Q: The target is a helix-turn-helix domain-containing protein from Nostocales, possibly just one domain of it: MKLNSLGYSARPTLDNYSCQEIAQVLQLNFSTVTRWVKRGWLKATRRSARHYQIRRWHLKQFFENPPQSIKKRIAALDTEAINYLLGRKA

The starting binder is a nanobody, numbered sequentially along its chain: QVQLVESGGGLVQAGDSLRLSCAASGRTSILYAVAWFRQAPGKEREFVAAIQWNKGTTYYADSVRGRFTISKDNAKNTVNLRMNSLKSEDTAIYYCAATLLPSRRGVSNPSEYDYWGQGTQVTVSS

Predicted complex (target, then binder):
């Protein structure tokens, strides 16, 4: 069990995210994240009509090699928020 | 990179009211929810109440429902816990906690929270 900066248990790093979770952490509209999935840029498994499961590994690949059309937009995202999603400590 | 500092604890008599505050600083724009937990000597950490940072939806443990009120002061980036009709059983260290993600295992599960304050003591004498 990992401890946070004040000596309490830290939340385990998640292996998968929903589009809602990604949008919440990145402070983006839900529709922006679902667009990345629907265009095939962000790989995901469809769990139902409106729910996708995004593996952390695929999210990492997306942030590291974004499509050229959104490369500047991805580069402008909050680095701390990206690190949180990817399980990286500051 | 969110820091939480609790204040407002103290010694009170049964039946009294007390107001705890949790000041959030740092990257507060990415917060999803803030909660209060408490821990009495020799007992496990217990959920008290939670509030969603932006939506304002509130949650309460059964043991405090109707007596405690959680609220957020948007101007000050603080979350307050007003505790009415205090009982000796409410004696504990009260901790503020925060998460960036919607709950997967329940808002009452302390493993859902990434950031924790140092705690403030509340002691209710009979």

Where is the site?

A: It spans the target's helical residues E21, Q24, V25, E80, A81 and Y84, and loop residues including Y8, S9, R11, P12, L14, N16, Q27 and D78. Every structure and binding change here is a computational prediction, not an observation. Each round's mutations are made in the binder and compared with the parent, the best design so far. The first parent has no reliable placement on the target.

Q: Say whether L100->S + E112->L raises binding.

A: It doesn't; predicted binding falls. In CDR3, a greasy side chain turns small and polar while an acid turns greasy. Neither parent nor variant docks convincingly, so contacts cannot explain the drop.

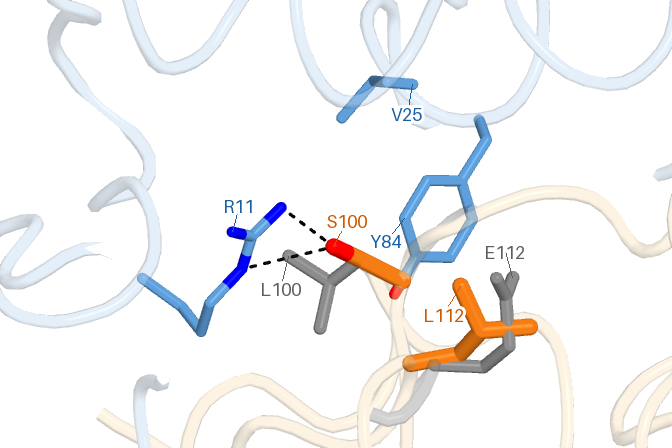
L100->S + E112->L near target R11, V25 and Y84, with the old binder overlaid on the new pose, old side chains gray, new ones orange and target residues blue. Only one of the repeated predictions is pictured each time, with dashes for its possible hydrogen bonds; a bond that most other predictions lack is treated as absent in the text.

Q: Does binding survive R27->K + Y32->S intact?

A: No, it is predicted to weaken. CDR1 keeps a positive charge at 27 and loses an aromatic ring at 32. The binder's position remains uncertain, and neither mutation can be singled out.

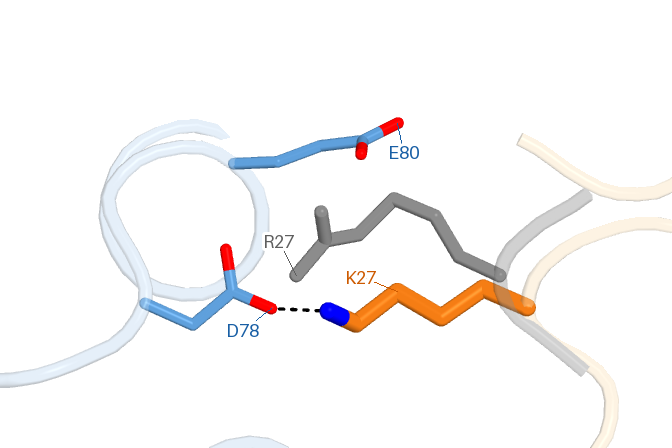
R27->K with target D78 and E80.

Q: Is L101->F + R104->I harmful or helpful?

A: Harmful, the prediction suggests. CDR3 gains a ring and swaps a positive charge for a branched hydrocarbon. The extra hydrophobic surface yields no dependable pose.

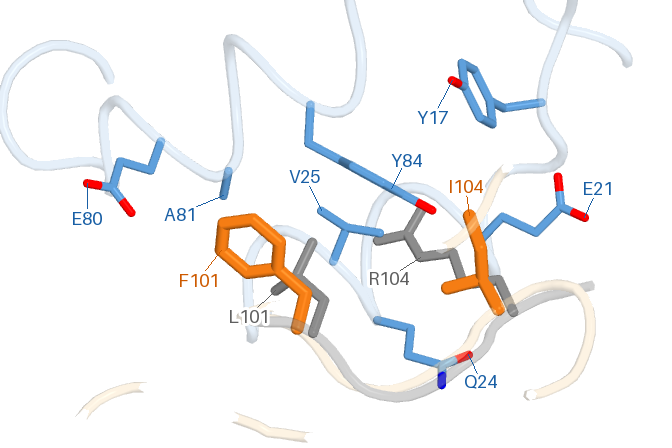
L101->F + R104->I near target E21, V25 and Y84, with the old binder overlaid on the new pose.

Q: Is L101->Y + R104->H expected to increase affinity for the target?

A: No; a decrease is expected. The same CDR3 positions now carry rings capable of hydrogen bonding, but there is still no trustworthy interface to interpret.

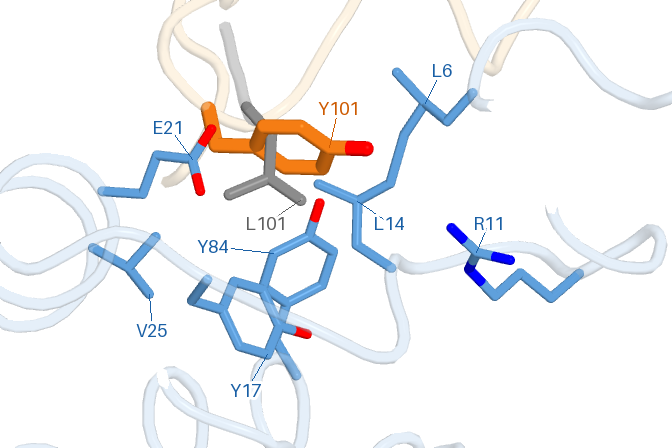
L101->Y with target R11, L14, E21, V25 and Y84.

Q: In what direction, if any, would S29->L + L31->G move binding?

A: Downward, by prediction. CDR1 gains a leucine at one position and loses one at another, where glycine may loosen the loop. Docking stays unresolved, so the starting design remains the parent.

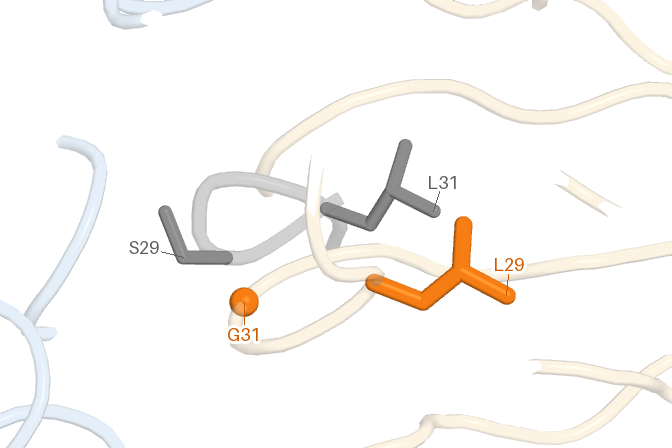
S29->L + L31->G, with the old binder overlaid on the new pose.

Q: Say whether S29->R + N109->R raises binding.

A: It does, in the prediction, and the binder now takes up a credible pose. Its R29, in CDR1, only grazes target Q27, while R109, in CDR3, makes no lasting contact. Added positive charge might suit the target's acidic residues, but such sparse contacts don't explain the gain. Both mutations enter the new parent.

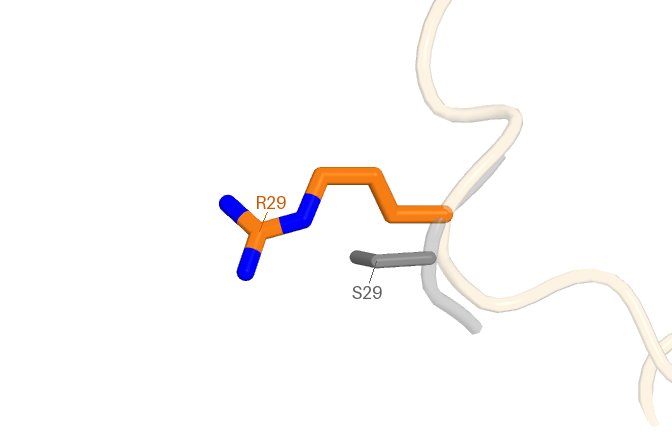
S29->R, with no target residue near enough to draw.

Q: Does binding survive T99->L + L100->E intact?

A: No, predicted binding weakens sharply. In the parent's CDR3, T99 hydrogen-bonds to target R11 and L100 rests against target Y84. Leucine at 99 lacks the hydroxyl, and glutamate at 100 brings a charge to an aromatic face. Either could be why the variant no longer docks reliably.

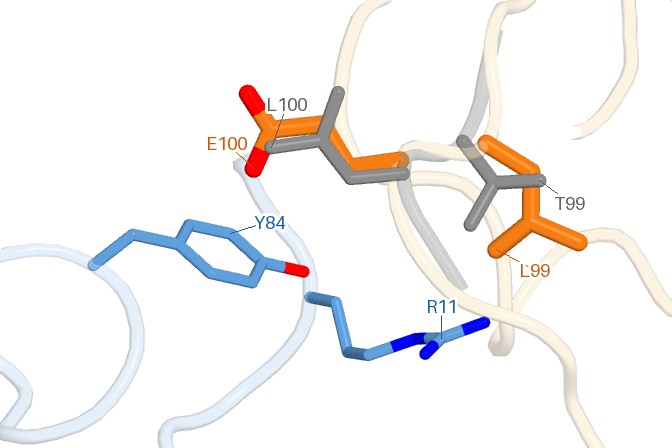
T99->L + L100->E overlaid on the parent's pose, with target R11 and Y84.

Q: Is R27->H + V34->M harmful or helpful?

A: Helpful, as modelled. In CDR1, R27 forms a salt bridge with target D78 and lies against target E80. H27 keeps the E80 contact and hydrogen-bonds to D78 instead, so a full positive charge seems unnecessary here. Position 34 has no consistent target contact before or after, but binder I30 now settles against target A81. The loop may sit better, though neither mutation can claim that alone. Both carry forward.

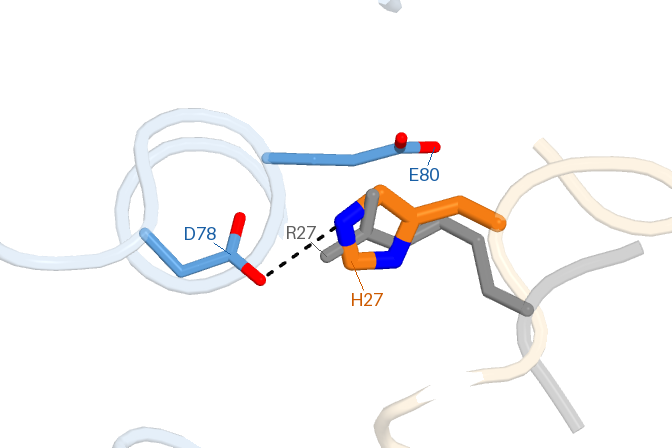
R27->H with target D78 and E80.

Q: Is R29->A + S111->R expected to increase affinity?

A: No; a large decrease is expected, and the pose becomes uncertain. The parent's R29 just brushes target D78, and S111, in CDR3, skims target R11 and P12. Alanine removes a positive charge near an acid, while arginine adds one near another arginine. Both are plausible costs, though the original contacts are faint.

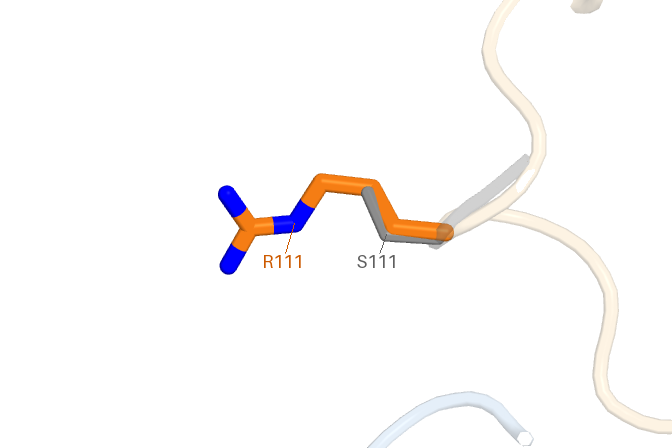
S111->R overlaid on the parent's pose.

Q: In what direction, if any, would L100->F + D114->W move binding?

A: Steeply downward, the prediction says. The parent's D114, in CDR3, nestles against target R11 and Y84, forming a salt bridge with the arginine and a hydrogen bond with the tyrosine. L100 also leans on Y84. Tryptophan cannot supply the charge, and two bulky rings may crowd this spot. The variant has no dependable pose, and the blame cannot be divided.

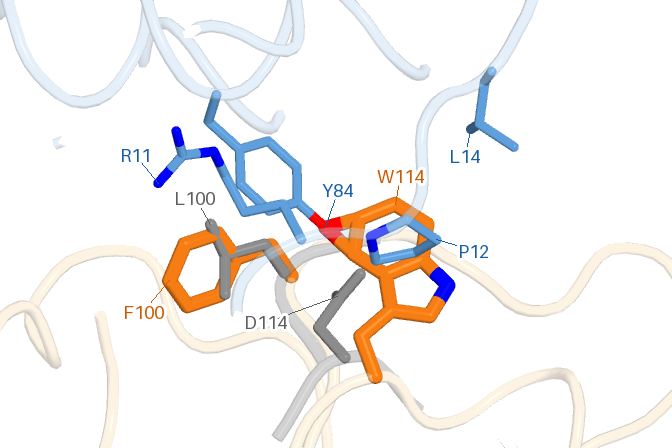
L100->F + D114->W with target R11, P12, L14 and Y84.

Q: Say whether R104->Q raises binding.

A: It doesn't; it greatly lowers predicted binding. The parent's R104 reaches from CDR3 to lie against target L14, hydrogen-bond to the backbone of N16 and pair with the charge of E21. Glutamine is shorter and neutral, and with it the docking becomes unreliable. This lone mutation suggests that arginine's reach and charge matter, which also fits the earlier setbacks that included isoleucine or histidine here.

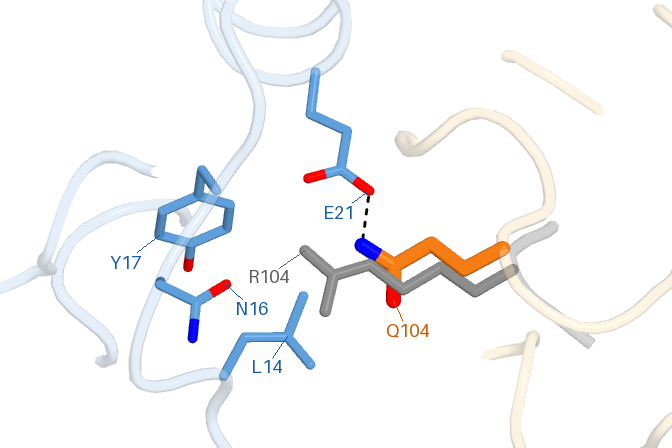
R104->Q with target L14, N16, Y17 and E21.

Q: Does binding survive P102->Y intact?

A: No, it is predicted to weaken greatly. P102 sits against target Q24, and its ring restricts the CDR3 backbone. Tyrosine is larger and releases that restraint, so crowding or a changed loop shape could account for the loss of a settled pose.

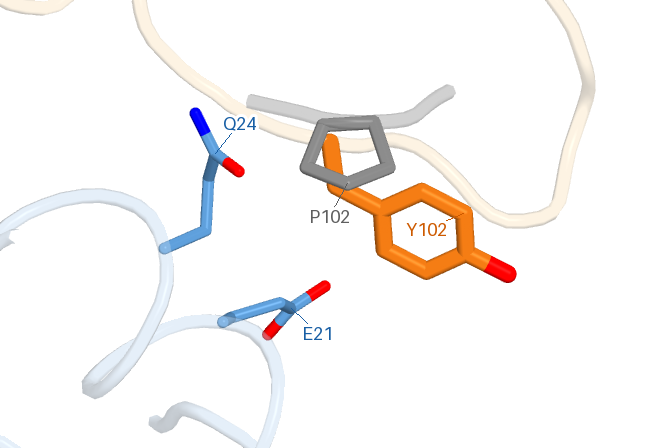
P102->Y overlaid on the parent's pose, with target E21 and Q24.

Q: Is E112->I harmful or helpful?

A: Very harmful, by prediction. The parent's E112 holds target R11 through a salt bridge and a hydrogen bond from its own backbone. Isoleucine removes the charge, and the binder loses its reliable placement. A greasy side chain probably suits this spot poorly, consistent with the first round's leucine.

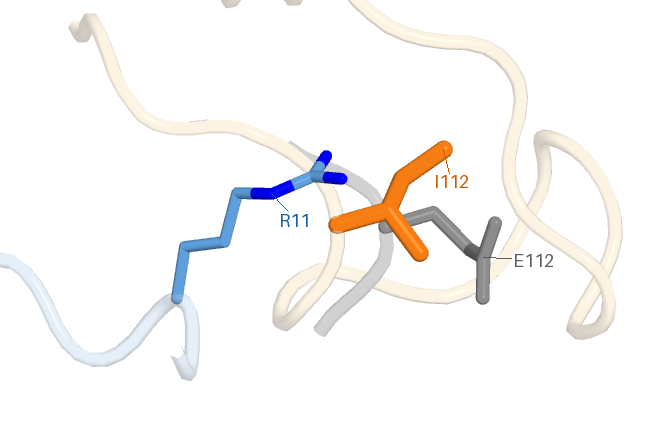
E112->I with target R11.

Q: Is Y113->I expected to increase affinity?

A: Yes, a large increase is expected. Both residues at this CDR3 position make the same backbone-to-backbone hydrogen bond with target R11. The differences lie elsewhere: framework W116 gains a hydrogen bond to the backbone of target S9, while binder R104 loses its contact with target L14 and binder E112 its salt bridge with R11. Isoleucine favors an extended backbone and may align this stretch better with the target loop, though that is an inference. Apparently the E112 salt bridge is dispensable in this setting. This variant becomes the parent.

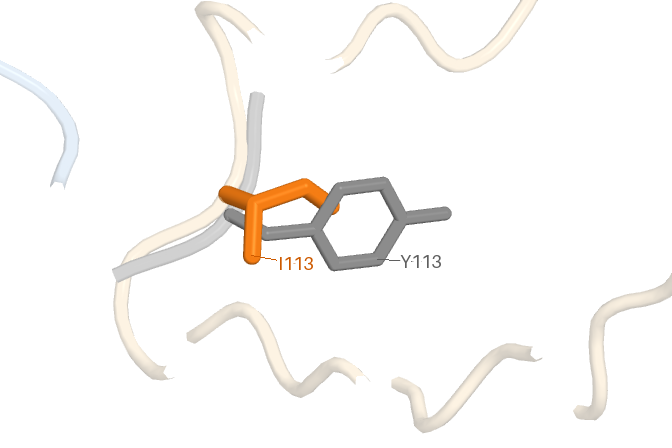
Y113->I, with no target residue near enough to draw.

Q: In what direction, if any, would T99->R + S111->D move binding?

A: Downward, as computed. T99 only grazes target R11 in this parent, and arginine there brings like charges close together. D111 skims target R11 and P12 just as serine does, forming no salt bridge. Binder W116 also loses its hydrogen bond to target S9. Repulsion is a reasonable suspect, but the mutations are not separated.

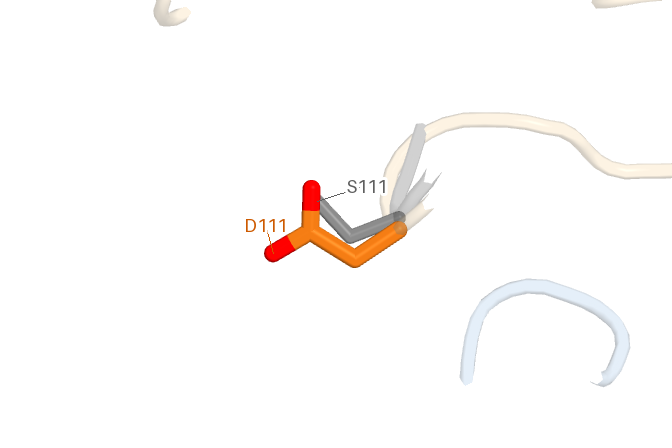
S111->D, with no target residue near enough to draw.

Q: Say whether H27->N + S103->P raises binding.

A: It doesn't; predicted binding is about flat. Like the parent's histidine, N27 hydrogen-bonds to target D78 and E80 and lies against E80, though it no longer packs against D78. Position 103, in CDR3, stays without a lasting contact. A smaller polar side chain appears adequate at 27, and the parent is retained.

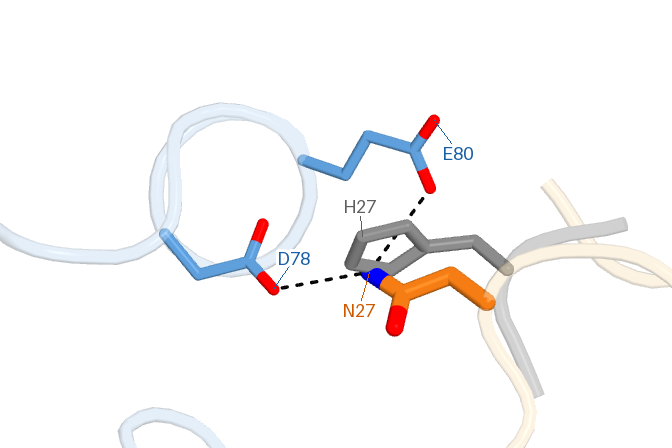
H27->N with target D78 and E80.

Q: Which design comes out best overall?

A: The one carrying R27->H + S29->R + V34->M + N109->R + Y113->I, predicted to bind far better than the start, with moderate confidence in its interface: QVQLVESGGGLVQAGDSLRLSCAASGHTRILYAMAWFRQAPGKEREFVAAIQWNKGTTYYADSVRGRFTISKDNAKNTVNLRMNSLKSEDTAIYYCAATLLPSRRGVSRPSEIDYWGQGTQVTVSS

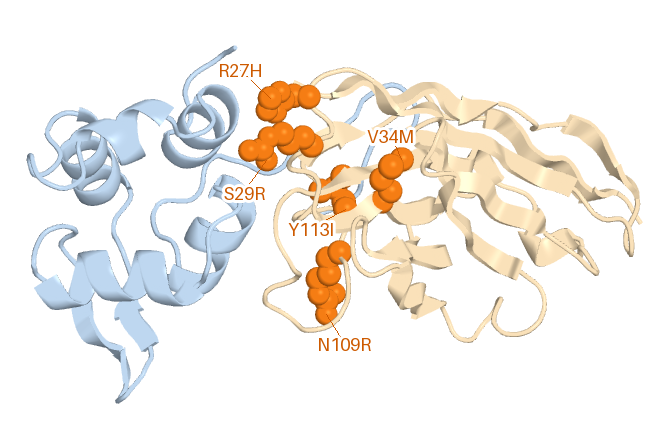
The whole final complex, with the target pale blue, the binder pale orange and side chains that differ from the start as orange spheres.

Q: What does this target want from a binder?

A: The predictions favor a CDR3 built around target R11 and Y84. Binder E112 and I113 hold R11 through backbone hydrogen bonds, while the acid D114 pairs with R11 and hydrogen-bonds to Y84. Leucines supply the packing, L100 against Y84 and L101 against R11, E21, V25 and Y84. The clearest side-chain preferences, each supported by a lone mutation, are proline over tyrosine at 102, glutamate over isoleucine at 112, isoleucine over tyrosine at 113, and arginine over glutamine at 104, where it reaches target E21 and the backbone of N16.

In CDR1, they favor hydrogen-bonding or positive side chains facing the target's acids: H27 meets D78 and E80, and R29 ends up salt-bridged to D78. Binder I30 and Y32 lie against target A81 and Q24. The framework contributes too, with R45, Y95 and W116 surrounding target Y8, the backbone of 117 to 119 hydrogen-bonding to it, and W116 bonding to the backbone of S9. Those framework positions are unmutated throughout, so their preferences remain open.

The predictions argue against removing the charge at 104 or making 112 greasy. More tentatively, since the evidence comes from paired mutations, they discourage replacing L100, L101 or D114, and placing arginine at 99 or 111 beside the target's own R11.